Researcher: What about the histidine at this site, the kind that relays a phosphoryl group in Hpt domains? The target is an Hpt domain-containing protein from Bradyrhizobium, possibly just one domain of it, and the design is an 89-residue minibinder.

Target sequence: MKDVETFDKDVLRQLISELGPEDTAEVLRAFLDDTNRKIAVLDTACPDPVLVRQEAHSIKSSAGTFGFLTLSMLASEVEQYALCMSPEQLKKATLSLRKIIEETVDFARSVLLAANMEIE

Starting binder: SEEERREFIEEIDSVERLYESGSSPESREEFKRELVRVARRYLEHNPGSDSPTVNLIRQILDRVEEGGDGDDVLYLILYLLIRRIKRRL

Backbone model:
């Protein structure tokens, strides 16, 4: 099992305790849909470094709020270096981000949302 | 005080009306601006608090004020937190 999603249960439990499971599920669904749209826009042959930086910043912030630490950390790294990357490096970074997003979306839908936000 | 509580409830009601009323760019910007103002007022009335609610609002505000187009999720979280605070007033 490679690149296991680092998920901070305490962060998400705190969000659930403040919003309740239904409202947390609503904002989680909004996050997943938004993040999928962002990576789809970036998944081109020649990603624009300015756009990549901008979207990575947004993903970093929102992923961190849910405790998706691996996604947030990768997005932070992409944001930091996007303008310095060669076209090949930038494409590779965007593909890595897509992979982690897909893993995060799959986990969130199959585990968190399927269990109605019950985490232990 | 009762007057301060009533004023705060009215401010939250105003934010709720902005949320429900429009999808125009101007309406969304006014909603975001007023939501941030109300959330900051809540923090000002709870200085030094370590409550989970205060900490979460502070964290969300810090992230929202960094900017970015994809912050709509953060504004939604903040809005839902403020509505839950209203129910406790």
């Amino acid at each position: 099992m490679k690149d296991v999603e680092t998920f901070d249960k305490d962060v998400l439990r705190q969000l659930i305790s403040e919003l309740g499971p239904e409202d947390t599920a609503e904002v989680l669904r909004a996050f997943l849909d938004d993040t999928n749209r962002k990576i789809a826009v970036l998944d081109t042959a020649c990603p624009d470094p300015v756009l990549v930086r901008q979207e990575a910043h947004s993903i970093k912030s929102s992923a961190g709020t849910f405790g998706f630490l691996t996604l947030s950390m990768l997005a932070s790294e992409v944001e930091q270096y996007a303008l310095c990357m060669s076209p090949e490096q930038l494409k590779k970074a965007t593909l890595s981000l897509r992979k982690i997003i897909e893993e995060t979306v799959d986990f969130a839908r199959s585990v968190l949302l399927a269990a109605n936000m019950e985490i232990e | 005080s009762e007057e301060e509580r009533r004023e705060f409830i009215e401010e939250i009601d105003s934010v709720e009306r902005l949320y429900e009323s429009g999808s125009s760019p101007e309406s969304r910007e006014e909603f975001k601006r007023e939501l941030v103002r109300v959330a900051r007022r809540y923090l000002e009335h709870n200085p030094g608090s370590d409550s989970p609610t205060v900490n979460l609002i502070r964290q969300i505000l810090d992230r929202v004020e960094e900017g970015g187009d994809g912050d709509d999720v953060l504004y939604l979280i903040l809005y839902l937190l403020i509505r839950r605070i209203k129910r406790r007033l």

Modeller: That is the target's His57, on a largely helical surface. Every structure and outcome here is computed, and none has been checked by experiment. Edits always refer to the binder, and the residues they contact are the target's. Each step is compared with the parent, the best design so far.

Researcher: The first step is Arg63Thr, in the binder's third helix.

Modeller: Arg63 rests against Gly64 and hydrogen-bonds to Thr65. The edit is predicted to leave the complex about as stable, so the parent stays. Threonine only grazes Ser61, and binder Gly67 loses its backbone hydrogen bond to His57. Both hydrogen bonds seem dispensable.

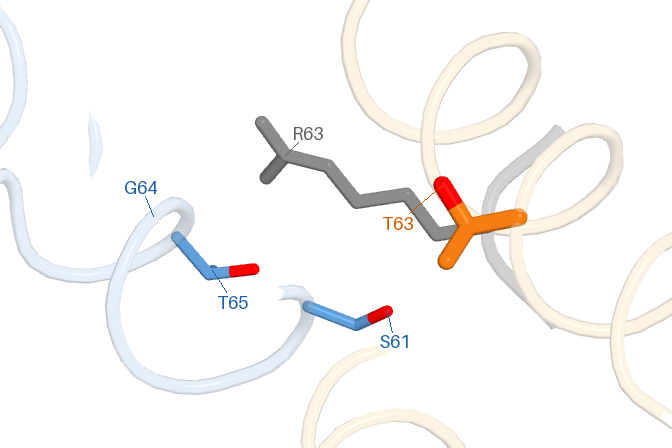
Arg63Thr near Ser61, Gly64 and Thr65, with the old side chain gray, the new one orange and target residues blue. These views use one predicted model apiece and draw its polar contacts as dashes; only those that persist from model to model count as bonds in the text.

Researcher: What about Thr53His, Glu66Leu, Leu76Ile and Ile77Tyr together?

Modeller: In the third helix, Thr53 hydrogen-bonds to Glu18 and Glu66 brushes His57 and Ser61. In the fourth, Leu76 and Ile77 lie against Val27. The set is predicted to destabilize the complex and is dropped. Tyrosine reaches Leu15, Leu19 and Thr65, but the hydrogen bond to Glu18 goes, and binder Leu74 leaves Thr65. The ring may fit this patch poorly, though no edit is isolated.

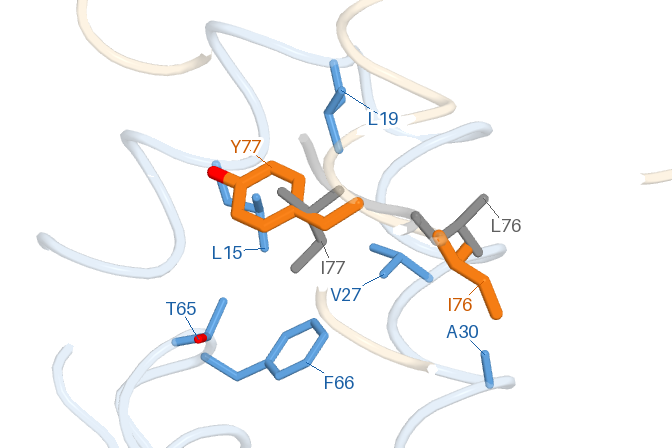
Ile77Tyr and Leu76Ile with target Leu15, Leu19, Val27 and Thr65.

Researcher: And Ile60Thr, Asp71Glu, Leu74Val and Leu80Ala?

Modeller: Ile60 grazes Thr65, and Asp71, in the loop before the fourth helix, grazes Ser58. Leu74 sits against Thr65 and Leu80 against Asp23. These edits are predicted to destabilize the complex greatly. Glu71 gains a hydrogen bond to His57, but Val74 shifts to Ser62 and Ala80 to Leu19, while binder Val73 loses Phe66 and Leu76 loses Val27. Smaller side chains probably loosen the fourth helix's fit.

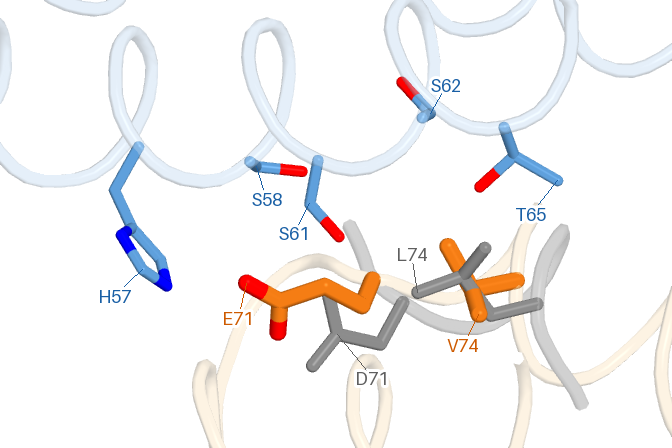
Asp71Glu and Leu74Val with target His57, Ser58, Ser62 and Thr65.

Researcher: Next come Leu56Trp, Arg63Val, Leu76Ile and Leu80Ala.

Modeller: Leu56 leans on Glu18, Arg63 on Gly64 and Thr65, Leu76 on Val27 and Leu80 on Asp23. A destabilized complex is predicted, so the parent stands. Tryptophan spreads over Gln14, Leu15, Glu18 and Thr65, yet binder Val73 again loses Phe66. Both sets containing Leu80Ala show that loss, which casts suspicion on the alanine without proving its role.

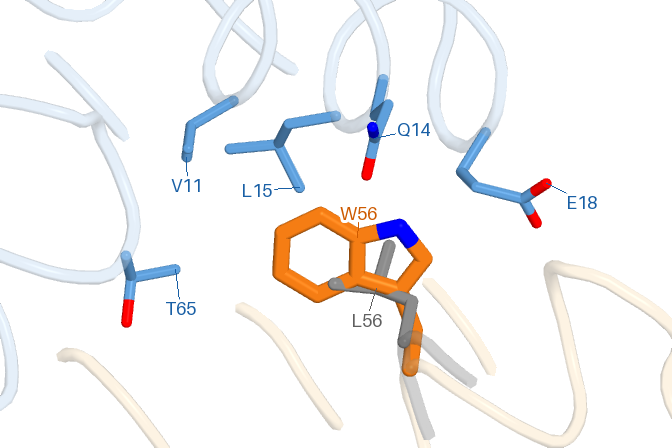
Leu56Trp with target Gln14, Leu15, Glu18 and Thr65.

Researcher: How about Glu66Gln, Gly67Leu, Ile77Met and Arg84Pro?

Modeller: Glu66 skims His57 and Ser61, Gly67's backbone bonds to His57, and Ile77 meets Val27. Arg84 contacts Leu19 and forms a salt bridge with Asp23. This combination is predicted to destabilize the complex and is discarded. Methionine adds Leu15, Thr65 and Phe66, but proline makes no lasting contact, and binder Val73 loses Phe66. Proline lacks a backbone amide hydrogen and may disturb the fourth helix.

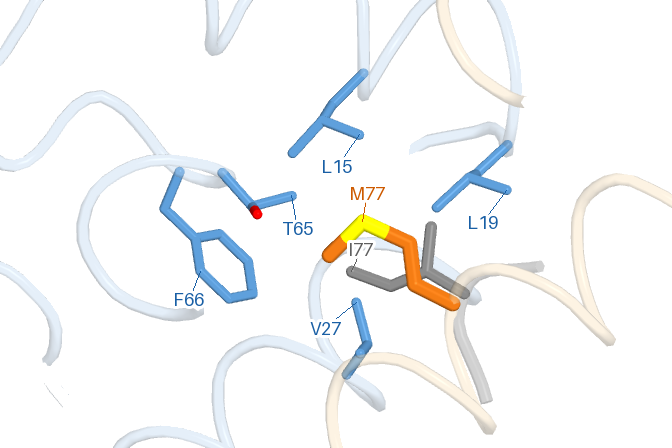
Ile77Met with target Leu15, Val27, Thr65 and Phe66.

Researcher: What does Gly67Ala do alone?

Modeller: This loop glycine makes the backbone hydrogen bond to His57. Predicted stability hardly moves, and the edit is not kept. Alanine merely brushes His57, while binder Asp71 gains a hydrogen bond to Ser58 and Leu74 leaves Thr65. The changes may offset one another.

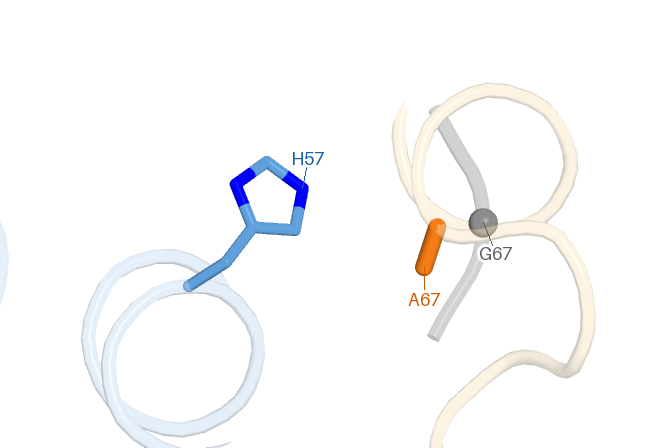
Gly67Ala beside target His57.

Researcher: And Asp71His, in the same loop?

Modeller: Asp71 has only a faint contact with Ser58. Histidine is predicted to stabilize the complex, and this becomes the parent. Its ring settles against Ser58, and the backbone of binder Gly70 hydrogen-bonds to Lys38. A larger, mostly neutral side chain probably covers this polar surface better.

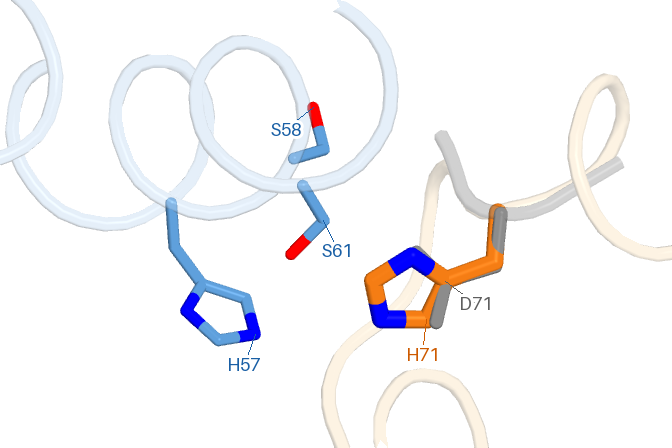
Asp71His with target His57, Ser58 and Ser61.

Researcher: Now Gly68Leu, Asp69Gly, Gly70Asp and Leu80Lys.

Modeller: Gly68 has no lasting contact, Asp69 now skims Ser58, Gly70 bonds to Lys38, and Leu80 lies against Asp23. Together the edits are predicted to stabilize the complex, and all are carried forward. Leu68 covers Arg53, Gln54 and His57. Asp70 forms a salt bridge with Lys38 and a backbone hydrogen bond to Ser58, despite the like charges of Asp34 and Glu55 nearby. Lys80 pairs with Asp23 and Glu26. Binder Arg63 and Glu66 also gain hydrogen bonds, to Ser61's backbone and His57 respectively. Charge matching is a plausible reason, but the credit belongs to the set.

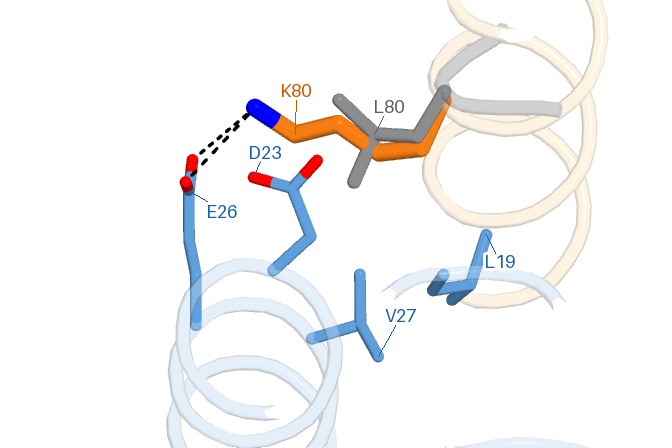
Leu80Lys with target Leu19, Asp23, Glu26 and Val27.

Researcher: What of Pro25Glu, in the second helix?

Modeller: Pro25 makes no persistent contact with the target. The complex is predicted to be about as stable, so the parent stays. Glutamate finds no partner either, probably being too far away.

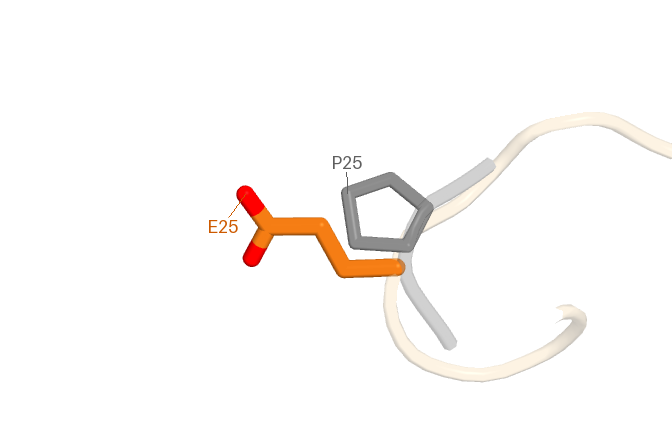
Pro25Glu, with no target residue close enough to draw.

Researcher: Leu81Arg changes the fourth helix. What follows?

Modeller: Leu81 nestles against Leu19. No real change in stability is predicted, and leucine stays. Arginine instead forms a salt bridge with Glu18 and hydrogen-bonds to its backbone, while binder Leu56 picks up Leu15. The polar contacts seem only to repay the lost hydrophobic one.

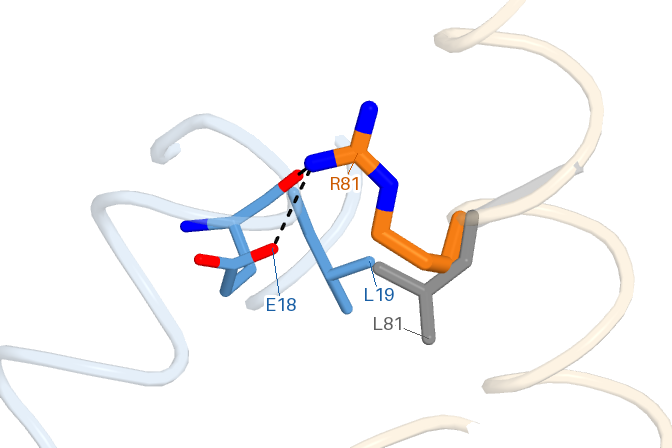
Leu81Arg with target Glu18 and Leu19.

Researcher: And Ser23Thr?

Modeller: Binder Ser23 lies in a loop off the interface. The edit is predicted to be neutral and is set aside. Threonine's extra methyl has no target surface to meet.

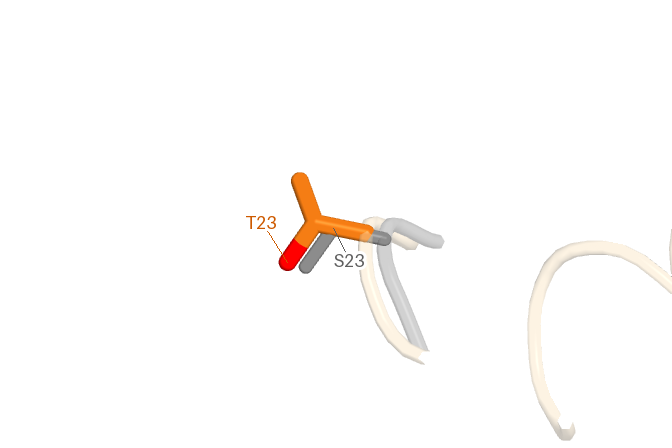
Ser23Thr, with no target residue near enough to show.

Researcher: Glu20Leu, in the first helix?

Modeller: Glu20 has no regular partner on the target. Predicted stability stays about level, and the parent is unchanged. Leucine has no partner either. Binder Arg63 loses its bond to Ser61's backbone, for no evident reason.

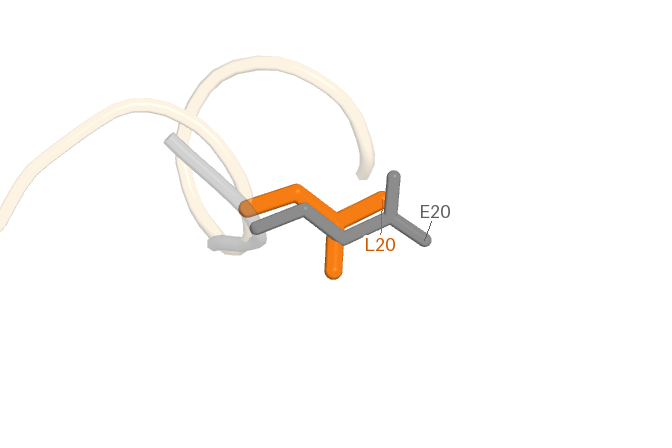
Glu20Leu, with no target residue in drawing range.

Researcher: Take Pro52Arg, Arg63Thr, Gly69Tyr and Leu74Asn.

Modeller: Pro52 touches Gln14, Arg63 bonds to Ser61 and Thr65, Gly69 skims Gln54 and Ser58, and Leu74 meets Thr65. The set is predicted to destabilize the complex sharply and is dropped. Arg52 pairs with Glu18 and Asn74 bonds to Ser61 instead of meeting Thr65. Tyr69 occupies Gln54 and His57, while binder Leu68 loses its contacts. Arg63Thr alone was neutral in an earlier parent, so a rearranged loop or the polar residue at 74 seems likelier to be responsible.

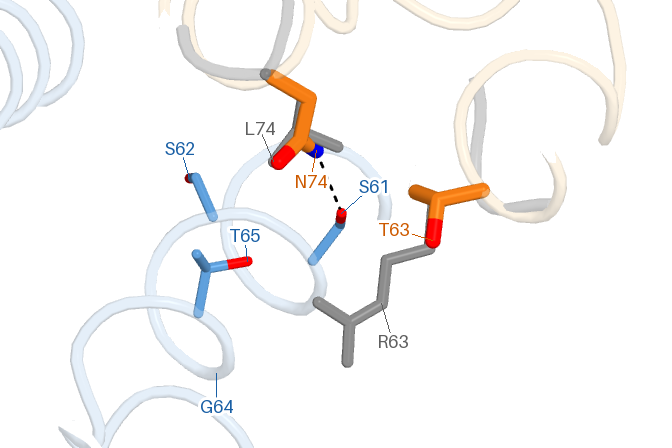
Arg63Thr and Leu74Asn with target Ser61, Ser62 and Thr65.

Researcher: What about Leu68Glu alone?

Modeller: Leu68 covers Arg53, Gln54 and His57. The swap is predicted neither to stabilize nor to destabilize the complex appreciably, so leucine remains. Glutamate trades that coverage for a salt bridge with Arg53, suggesting a tolerant position.

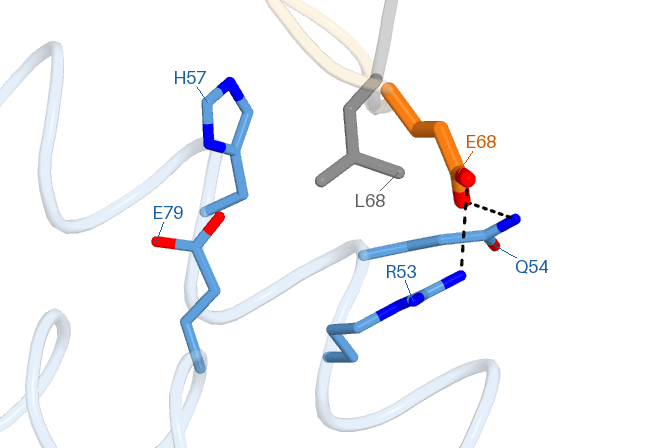
Leu68Glu with target Arg53, Gln54 and His57.

Researcher: And Arg63Tyr?

Modeller: Arg63 hydrogen-bonds to Thr65 and Ser61's backbone. With tyrosine, predicted stability is much the same, and the parent holds. The ring lies against Ser61 without those bonds. Binder Asp70 gains a backbone bond to Lys38, while Leu56 and Leu74 lose their contacts. Again arginine looks replaceable.

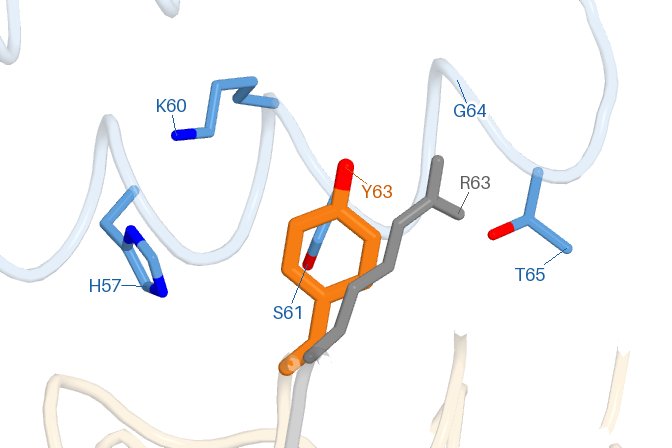
Arg63Tyr with target His57, Ser61 and Thr65.

Researcher: Next, Pro52Ala, Arg63Ser, Glu66Asp and Leu68Phe.

Modeller: Pro52 meets Gln14, Arg63 bonds to Ser61 and Thr65, Glu66 bonds to His57, and Leu68 spans Arg53, Gln54 and His57. The complex is predicted to be roughly as stable, and nothing is adopted. Ala52 keeps Gln14, while Ser63 and Asp66 retain only faint contacts. Phe68 preserves leucine's coverage and adds a backbone hydrogen bond to His57, which may compensate.

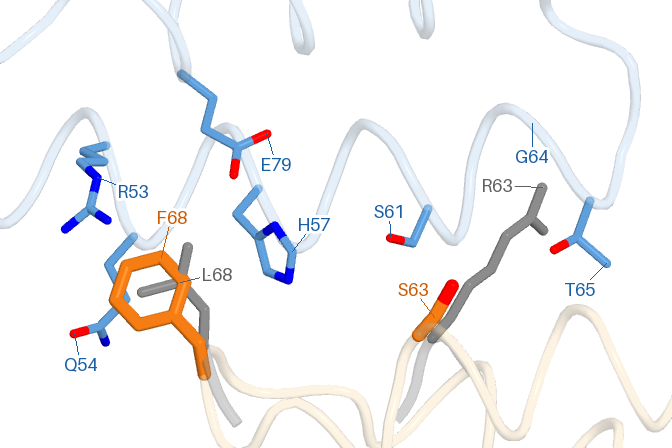
Leu68Phe and Arg63Ser with target Arg53, Gln54, His57 and Ser61.

Researcher: Then Glu66Tyr, Val73Ser, Lys80Asn and Arg84Gln?

Modeller: Glu66 bonds to His57, and Val73 sits among Phe31, Asp34, Ser62 and Phe66. Lys80 pairs with Asp23 and Glu26, and Arg84 now only skims Glu18, Leu19 and Gly20. These edits are predicted to destabilize the complex severely and are discarded. The variant cannot be placed reliably on the target, so its contacts are unknown. Putting a hydroxyl among phenylalanines and removing lysine's charge are both plausible causes.

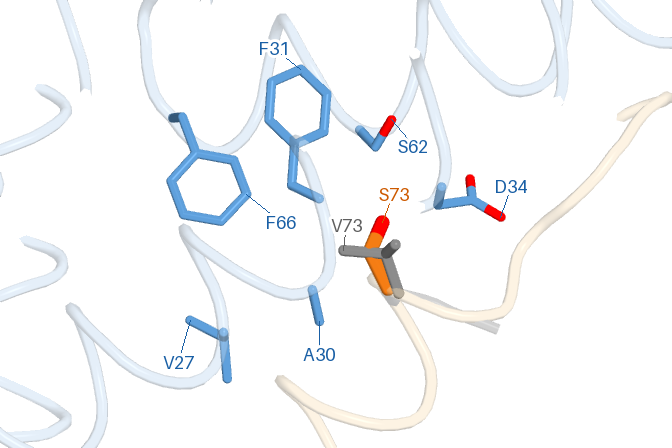
Val73Ser, overlaid on the parent's pose, with target Phe31, Asp34, Ser62 and Phe66.

Researcher: What happens with Leu68Gln?

Modeller: Leucine there lies across Arg53, Gln54 and His57. The prediction is for essentially unchanged stability, so the parent stays. Glutamine holds no lasting contact, and binder Arg63 and Glu66 lose their bonds to Ser61 and His57, though Asp70 presses against Lys38. Leucine's coverage therefore seems to contribute little.

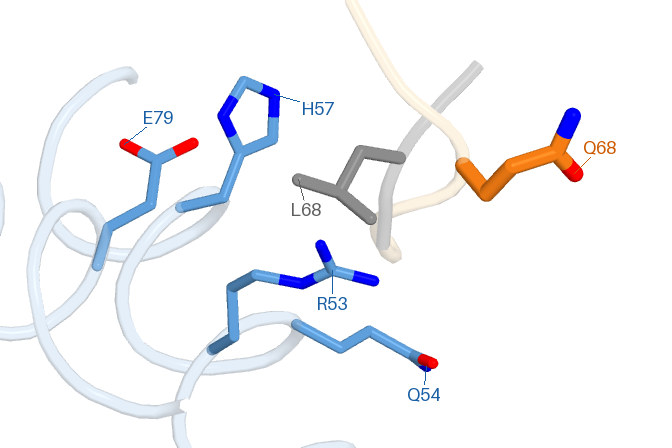
Leu68Gln with target Arg53, Gln54 and His57.

Researcher: And Glu66Arg, Ile77Met, Leu81Tyr and Arg88Gln?

Modeller: Glu66 bonds to His57, Ile77 meets Val27, Thr65 and Phe66, Leu81 meets Leu19, and Arg88 grazes Glu18. The set is predicted to destabilize the complex heavily and is dropped. Met77 and Tyr81 both reach Leu15, but Arg66 and Gln88 find no partner, and binder Leu68 leaves Arg53 and Gln54. Crowding near Leu15 or the charge reversal at 66 could matter, though the contacts do not settle it.

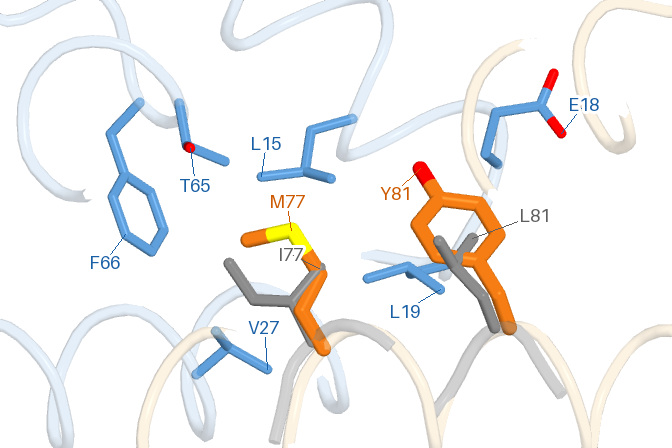
Ile77Met and Leu81Tyr with target Leu15, Leu19, Val27 and Phe66.

Researcher: Which design is best overall?

Modeller: The one carrying Gly68Leu, Asp69Gly, Gly70Asp, Asp71His and Leu80Lys. It is predicted to form a more stable complex than the start, with a confidently modelled interface.

Final binder: SEEERREFIEEIDSVERLYESGSSPESREEFKRELVRVARRYLEHNPGSDSPTVNLIRQILDRVEEGLGDHDVLYLILYKLIRRIKRRL

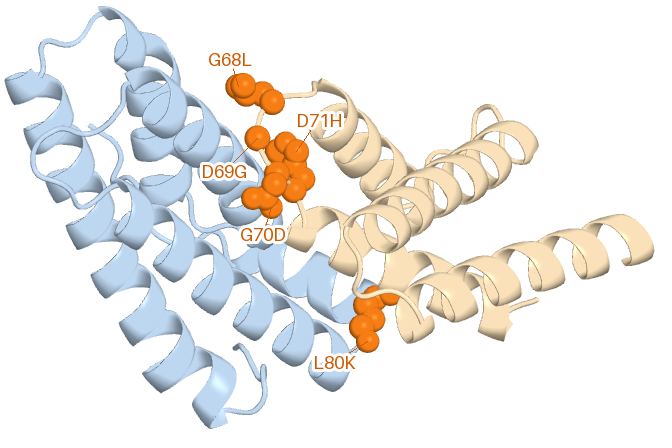
The whole final complex, with the target pale blue, the binder pale orange and side chains differing from the start as orange spheres.

Researcher: So what does this target want from a binder?

Modeller: The predictions favor medium-sized aliphatic side chains along the binder's fourth helix: Val73 against Phe31 and Phe66, Leu74 against Thr65, and Leu76 and Ile77 against Val27. Around them, they favor histidine at 71 against Ser58 and, on the evidence of a combined step, an acid at 70 facing Lys38 and a base at 80 facing Asp23 and Glu26. Binder positions 63 and 68 accept varied side chains, and 81 takes leucine or arginine.

The predictions disfavor sets that shrink 73, 74 or 80, enlarge 77, or put proline in the fourth helix, although none of those edits appears alone. Extra contacts are not enough, since several variants gain them and are still predicted to destabilize the complex.